# Shaping a minibinder for a CdiI immunity protein domain

How do we cover a surface where oily side chains lie right beside polar ones? Burying the former is usually rewarding, while burying the latter strips away water that a binder may have to replace with hydrogen bonds. That is the problem posed by this largely helical site on a CdiI immunity protein domain-containing protein from Actinomycetes.

Here is the target: MDNLVRFIHARYEADCHAFAYVAQVFGGEALLDSHLPMLDLIDSLARDYTAMGPDDPRSAGLAHALRVLAQSYAEHPDYRQEWRP

And here is our starting minibinder: SNKSPVEKVLEQYEKFDKLVKMLVELMKKKFEKTLEEAKEAPSKDVIEKLKSIIEGAKTFLGVSGLSKEVKEATEKVLKKAEKLLKKVKALN

Here is the predicted structure of the unmutated complex.
């Protein structure tokens, strides 16, 4: 799970940097405000999962949400097939 | 307060899809404006704008989660900008 969370965070941060650059080039900086909620969600899910432990009944749903997030990056060379939803 | 974690993720993807479609339209508009400028005067300013569009489009194609439609539209702008850049450089 720690590797999954680190993977998602690294991929999403890279995408956020790319979006900031693209928005600057094309004049869409105001659209970037919509990205902060996704980063906050990733961080929130990761913190909640880390705090709960495997016996918490909510743990499976958090793990599933994290795996769905990682699916967007399934073609990345660091992606691990055991992270499939 | 009763939304599942995965429902929250899916809602954010819907906002993401709207955002990237708006960025594609801005990219198209900037290219078309630059094309019109090139027709009037194939200047060094046009060359720099085309280089910026090319770099921006390449950077955008590296973002995960883009639909096929968005990728294809971006690749079309990229190819047109590269072709126009070659023509404008040849005139300078």
């Amino acid at each position: 799970m720690d590797n999954l969370v680190r993977f998602i965070h690294a991929r999403y941060e890279a995408d956020c940097h790319a979006f900031a650059y693209v928005a600057q080039v094309f004049g869409g900086e105001a659209l970037l405000d919509s990205h902060l909620p996704m980063l906050d969600l990733i961080d929130s899910l990761a913190r909640d999962y880390t705090a709960m432990g495997p016996d918490d009944p909510r743990s499976a749903g958090l793990a599933h949400a994290l795996r769905v997030l990682a699916q967007s990056y399934a073609e990345h060379p660091d992606y691990r097939q055991e992270w499939r939803p | 307060s009763n939304k599942s974690p995965v429902e929250k993720v899916l809602e954010q993807y819907e906002k993401f899809d709207k955002l990237v479609k708006m960025l594609v339209e801005l990219m198209k508009k900037k290219f078309e404006k630059t094309l019109e400028e090139a027709k009037e005067a194939p200047s060094k300013d046009v060359i720099e704008k085309l280089k910026s569009i090319i770099e921006g489009a390449k950077t955008f194609l590296g973002v995960s989660g883009l639909s096929k439609e968005v990728k294809e539209a971006t690749e079309k702008v990229l190819k047109k900008a590269e072709k126009l850049l070659k023509k404008v450089k040849a005139l300078n």

The binder has 92 residues and meets the target with two helices and a loop. Every structure and outcome we will discuss is computed, and none is confirmed by experiment. We compare each variant with its parent, the best design up to that point, and carry mutations forward only when the variant ranks higher.

## P5T

We begin in the binder's first helix with P5T, which ranks lower than the starting design. Proline rests against target Leu62, and threonine keeps that contact while adding target Leu45. Elsewhere, though, binder Val6 loses target His64, and binder Tyr13 loses target Met38. Perhaps the rigid proline ring helps position this end of the helix.

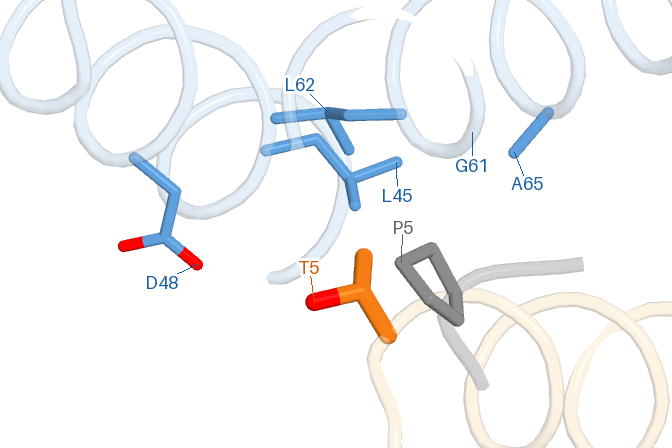
P5T near target Leu45 and Leu62, with the old side chain in gray, the new one in orange and target residues in blue. Here and below, any dashes link polar atoms that lie close in one sampled model; the text goes by what most predictions agree on, which may be fewer bonds.

## Y13R

Further along that helix, Y13R leaves the ranking essentially unchanged. Arginine preserves tyrosine's hydrogen bond to target Ser72 but gives up its packing against target Met38. The shared bond may be why the swap is tolerated. We keep tyrosine.

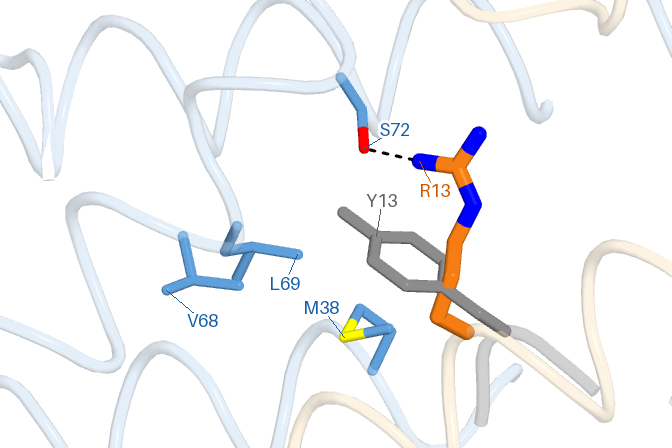
Y13R with target Met38, Leu69 and Ser72.

## G65L

In the binder's loop, G65L is predicted to improve binding. Glycine only grazes target Ser72, whereas leucine lies against target Tyr12 and Tyr73. Binder Tyr13 also gains target Leu69, although binder Phe16 and Phe60 each shed a contact. Giving the target's aromatic rings a nonpolar partner plausibly explains the gain, and this variant becomes the parent.

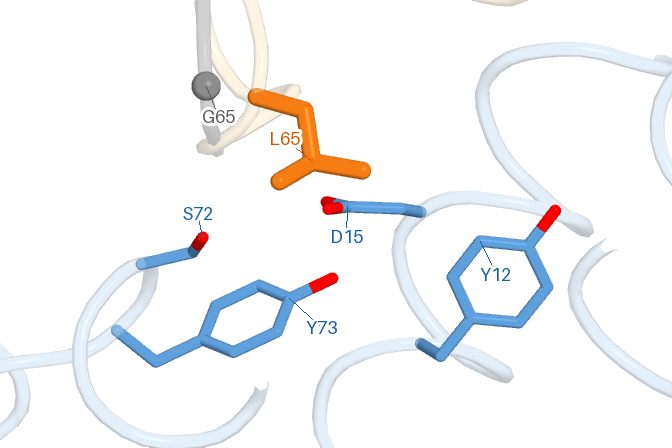
G65L beside target Tyr12, Ser72 and Tyr73.

## F16M, L19S and S64A

Together, F16M, L19S and S64A are computed to be favorable. In the first helix, the parent's Phe16 has no persistent partner, while flexible methionine reaches target Tyr12, His35 and Met38. Binder Leu19 leans on target Ser34; serine instead hydrogen bonds to target Ser34, His35 and the backbone of Leu31. In the loop, alanine retains serine's backbone bond to target Asp15 and its contact with target Tyr73.

The helix mutations look like a better chemical match, but we cannot divide the credit. All three go forward.

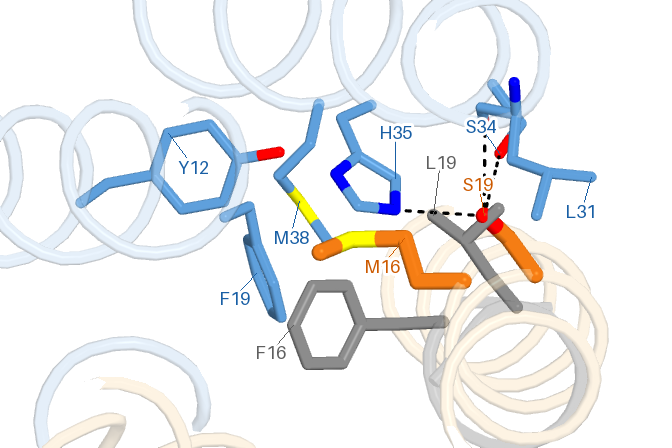
L19S and F16M among target Tyr12, Leu31, Ser34, His35 and Met38.

## E55W

Moving to the second helix, E55W ranks level with the parent. Glutamate lies against target Tyr21, and tryptophan, for all its size, hardly reaches that ring. No aromatic pairing develops, and glutamate stays.

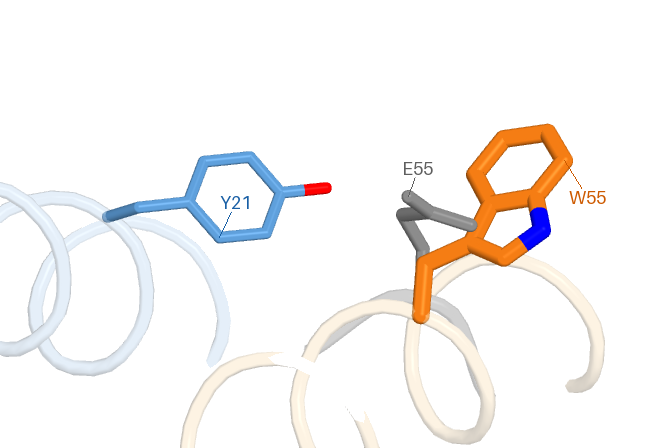
E55W next to target Tyr21.

## M27F, F60V and A64M

The combination of M27F, F60V and A64M is predicted to destabilize the complex greatly. In the first helix, phenylalanine adds target Val22 to methionine's contact with target Phe26. In the second, valine keeps target Val22 but loses target Phe19. The loop methionine holds target Tyr73 and reaches His76, without alanine's backbone bond to target Asp15.

Shrinking binder Phe60 may leave a hydrophobic gap, though no variant tests that alone. We carry none of these forward.

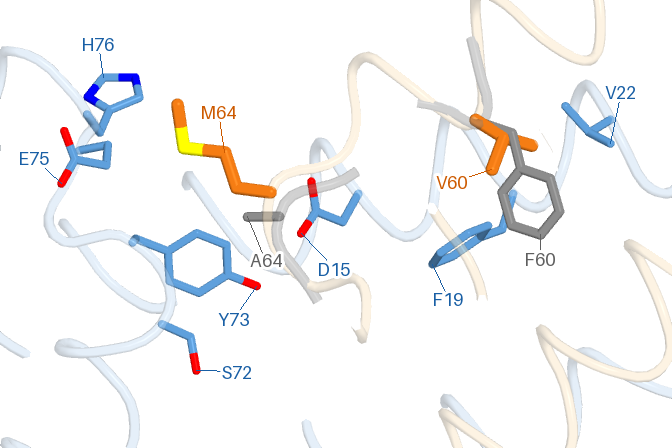
A64M and F60V with target Asp15, Phe19, Val22, Tyr73 and His76.

## Q12V, L23V and I53V

Next come Q12V, L23V and I53V, jointly expected to reduce affinity. Binder position 12 still touches target Pro37 and Met38, and position 53 still touches target Phe26. The clearest shift is at position 23 in the first helix, which trades target Ala23, Gly28 and Leu31 for Phe19. Valine may be too short there, and it is also a poorer helix former, so the cause remains open. The parent stands.

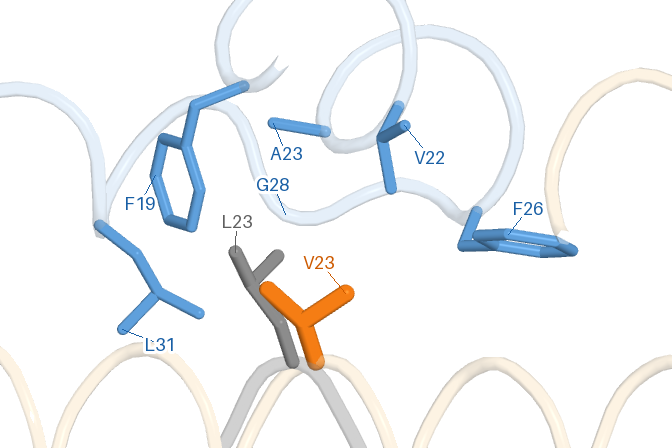
L23V amid target Phe19, Ala23, Gly28 and Leu31.

## V6A

Trimming the first helix with V6A is computed to be unfavorable. Valine sits against target His64 and Ala65, which alanine scarcely brushes, and binder Tyr13 loses target Leu69. A lone methyl group may be too little side chain here, so we retain valine.

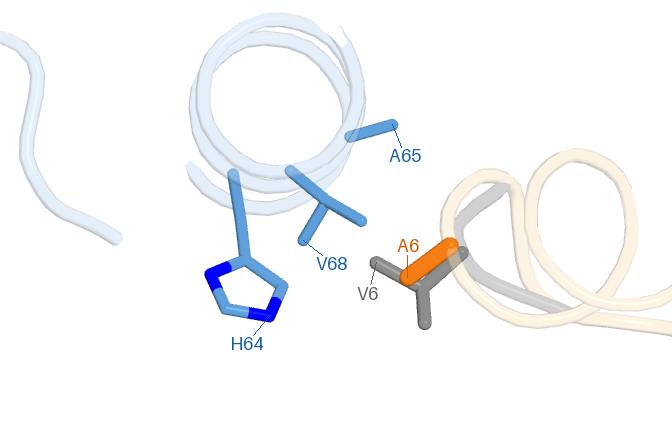
V6A opposite target His64, Ala65 and Val68.

## I53L, A64I and L65N

With I53L, A64I and L65N, the variant ranks lower. Leucine in the second helix maintains the contact with target Phe26. Both new loop residues still touch target Tyr73, but binder Ile64 lacks the backbone bond to target Asp15, and binder Asn65 exchanges packing on target Tyr12 for a hydrogen bond to target Ser72. Crowding or reduced nonpolar cover in the loop could be responsible; we cannot separate them. We set all three aside.

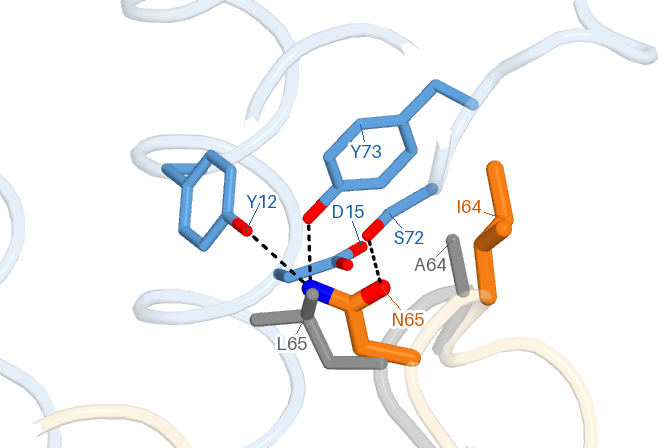
L65N and A64I near target Tyr12, Asp15, Ser72 and Tyr73.

## M16Y

Back in the first helix, M16Y is predicted to impair binding. Tyrosine keeps methionine's contacts with target Tyr12 and His35 but swaps target Met38 for Phe19. Recall that phenylalanine here also missed target Met38. A rigid ring may fit this space less well than an aliphatic chain, and methionine remains.

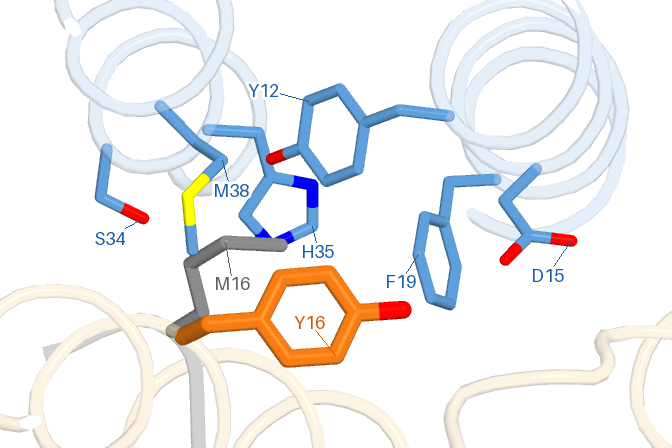
M16Y surrounded by target Tyr12, Phe19, His35 and Met38.

## E55M

E55M makes no appreciable difference to the ranking. Methionine rests on target Tyr21 just as glutamate does. Taken with the tryptophan variant, this suggests that the charge at this second-helix position matters little. We keep the parent.

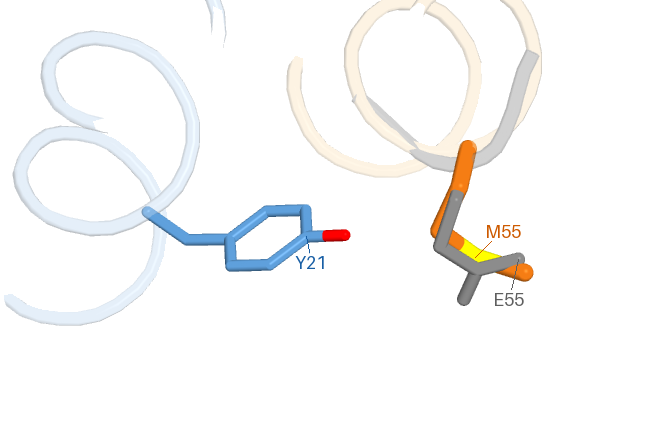
E55M alongside target Tyr21.

## V20N

The first-helix mutation V20N is expected to enhance affinity. Valine contacts target Phe19, while asparagine hydrogen bonds to target His35. The neighbors adjust too: binder Leu23 picks up target Phe19 as binder Val63 releases it, and binder Tyr13 packs and hydrogen bonds with target Tyr12 as binder Met16 and Leu65 withdraw from it.

A reasonable reading is that the histidine gains a polar partner while other residues keep the phenylalanine covered. This is our new parent.

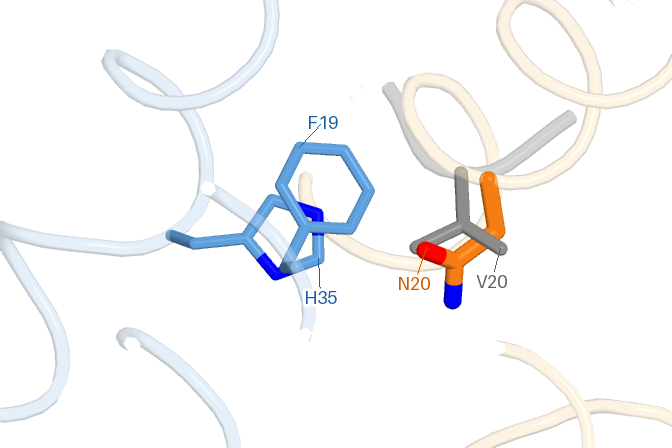
V20N with target Phe19 and His35.

## V6K, Q12R and K30T

Spread along the first helix, V6K, Q12R and K30T are computed to be roughly neutral. Lysine only skims target His64, where valine packs. Arginine reproduces glutamine's contacts with target Ser34, Pro37 and Met38. Threonine stays against target Phe26 but drops lysine's bond to the backbone of target Val25. Those losses may be cheap or may be offset within the set, which we do not adopt.

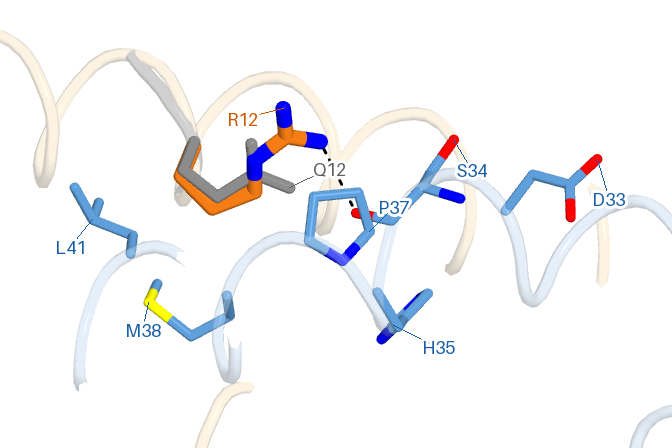
Q12R beside target Ser34, Pro37 and Met38.

## G56R

In the second helix, G56R ranks about even with the parent. Glycine has little contact, whereas arginine spreads over target Tyr21, Val22, Val25 and Phe26 and hydrogen bonds to that tyrosine's side chain and backbone. Meanwhile, binder Lys30 loses its bond to target Val25. The contacts alone do not explain why so much added interaction earns nothing. Glycine stays.

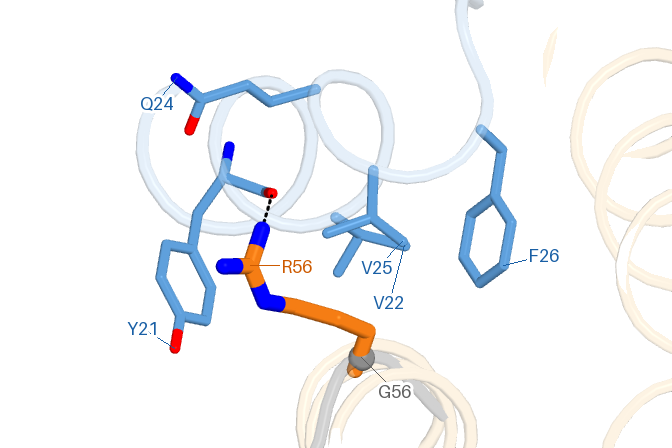
G56R near target Tyr21, Val22, Val25 and Phe26.

## M16I, K33E and V63M

Predicted binding holds steady under M16I, K33E and V63M. Isoleucine retains target His35 and Met38 and adds Tyr12, which binder Tyr13 relinquishes. Binder position 33 has no lasting contact with either charge. In the loop, methionine extends valine's contact with target Asp15 to Ala18 and Phe19. Gains and losses may cancel, and the parent is unchanged.

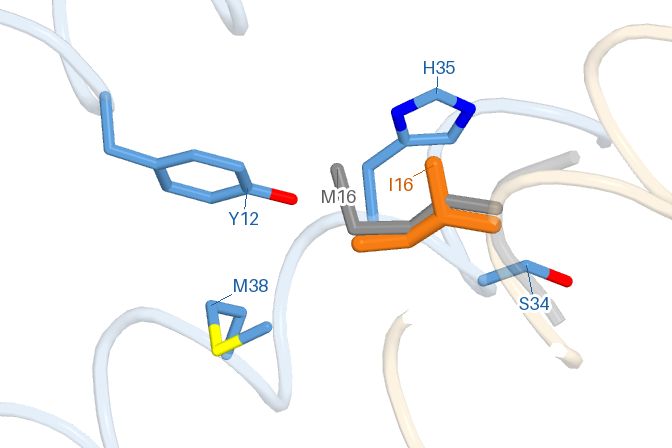
M16I among target Tyr12, His35 and Met38.

## L23E

L23E, in the first helix, is predicted to destabilize the complex. Leucine nestles among target Phe19, Val22, Ala23, Phe26 and Leu31; of these, glutamate keeps only Val22 and Leu31. Hydrogen bonds from binder Tyr13 to target Tyr12 and from binder Ser19 to target His35 also disappear. Burying a carboxylate in such an oily pocket is probably costly, so we stay with leucine.

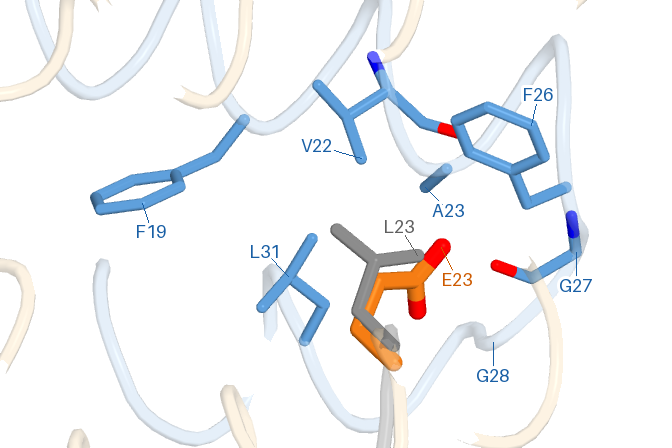
L23E with target Phe19, Val22, Ala23, Phe26 and Leu31.

## A64P

For the loop mutation A64P, expected affinity is much the same. Proline preserves the contact with target Tyr73 but has no backbone NH to donate, and the bond to target Asp15 vanishes. That bond therefore seems dispensable, and its loss alone is unlikely to explain the earlier variants with methionine or isoleucine here. Alanine is retained.

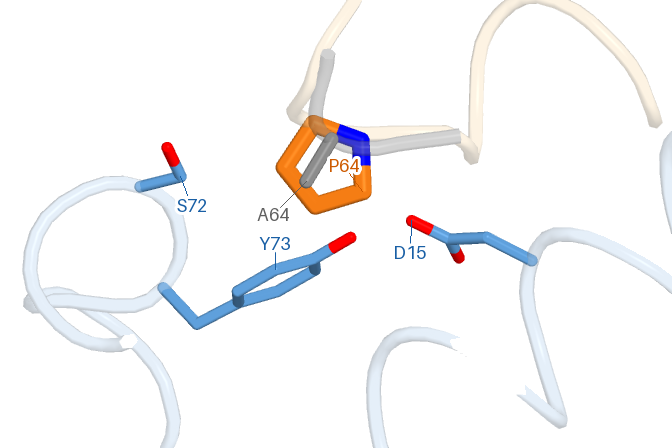
A64P next to target Asp15, Ser72 and Tyr73.

## P5F

P5F is computed to be unfavorable. Phenylalanine keeps proline's contacts with target Gly61 and Leu62 and adds Leu45 and Met52, so lost packing is no explanation. As with threonine, a broader reach accompanies a lower rank, which suggests that proline's shape matters at the start of the helix. We keep it.

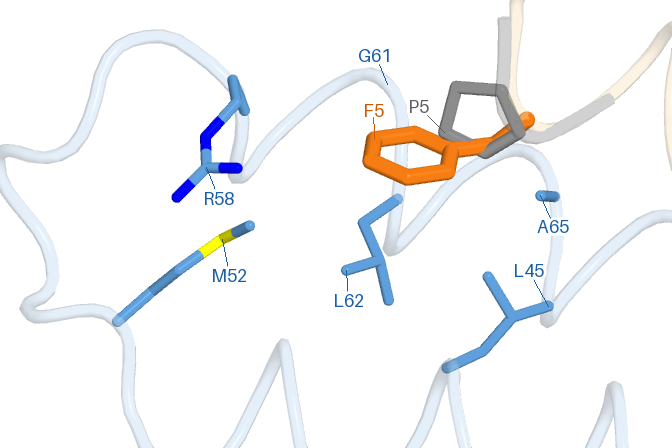
P5F near target Leu45, Met52, Gly61 and Leu62.

## Q12R

On its own, Q12R ranks alongside the parent. Both side chains extend from the first helix to lie against target Pro37 and Met38 and hydrogen bond to the backbone of target Ser34. Either long polar residue appears to serve, and glutamine remains.

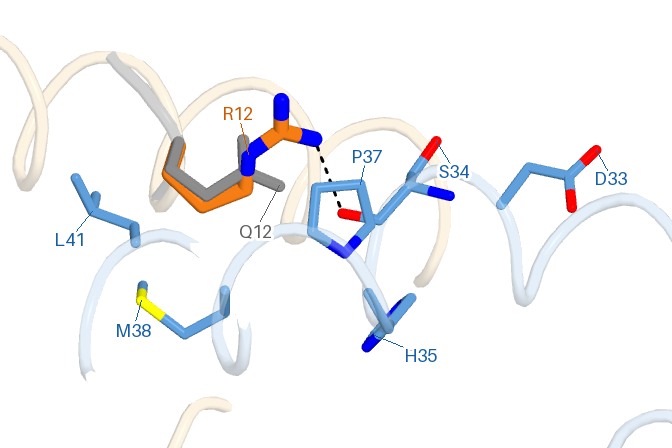
Q12R with target Ser34, Pro37, Met38 and Leu41.

## What this target wants from a binder

The best design overall carries F16M, L19S, V20N, S64A and G65L. It ranks far higher than the start, and its interface is predicted with confidence.

Here is its sequence: SNKSPVEKVLEQYEKMDKSNKMLVELMKKKFEKTLEEAKEAPSKDVIEKLKSIIEGAKTFLGVALLSKEVKEATEKVLKKAEKLLKKVKALN

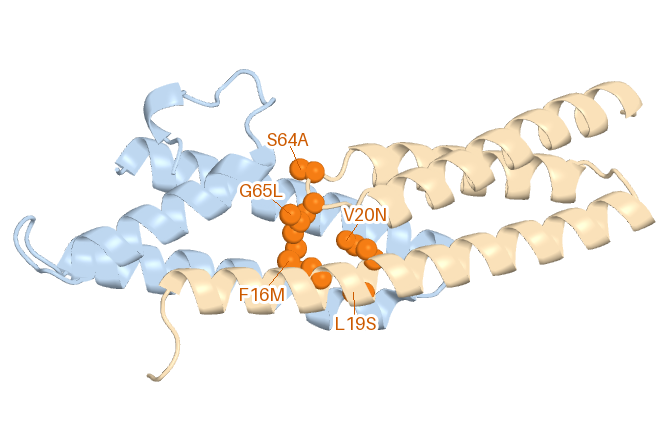
The whole final complex, with the target in pale blue, the binder in pale orange and side chains that differ from the start as orange spheres.

The predictions favor nonpolar cover for the patch around target Phe19, Val22 and Phe26, supplied by binder Leu23 and Phe60 with Met27 and Ile53 alongside. Near target His35, they favor small hydrogen-bonding residues: binder Asn20, tested alone, and Ser19, tested only in combination. Binder position 16 suits an aliphatic chain such as methionine. Toward the ends of the interface, the preferences are for binder Pro5 and Val6 and for leucine at position 65, although that leucine has no steady contact in the final model.

Binder positions 12 and 13 tolerate arginine, which preserves their bonds to the target's serines, and positions 55 and 56 accept larger residues without predicted benefit. The predictions argue against a negative charge at binder position 23, tyrosine at 16, alanine at 6, and threonine or phenylalanine at 5. With less certainty, because the mutations come in groups, they also discourage shrinking binder Leu23 or Phe60 and placing a bulky side chain at 64.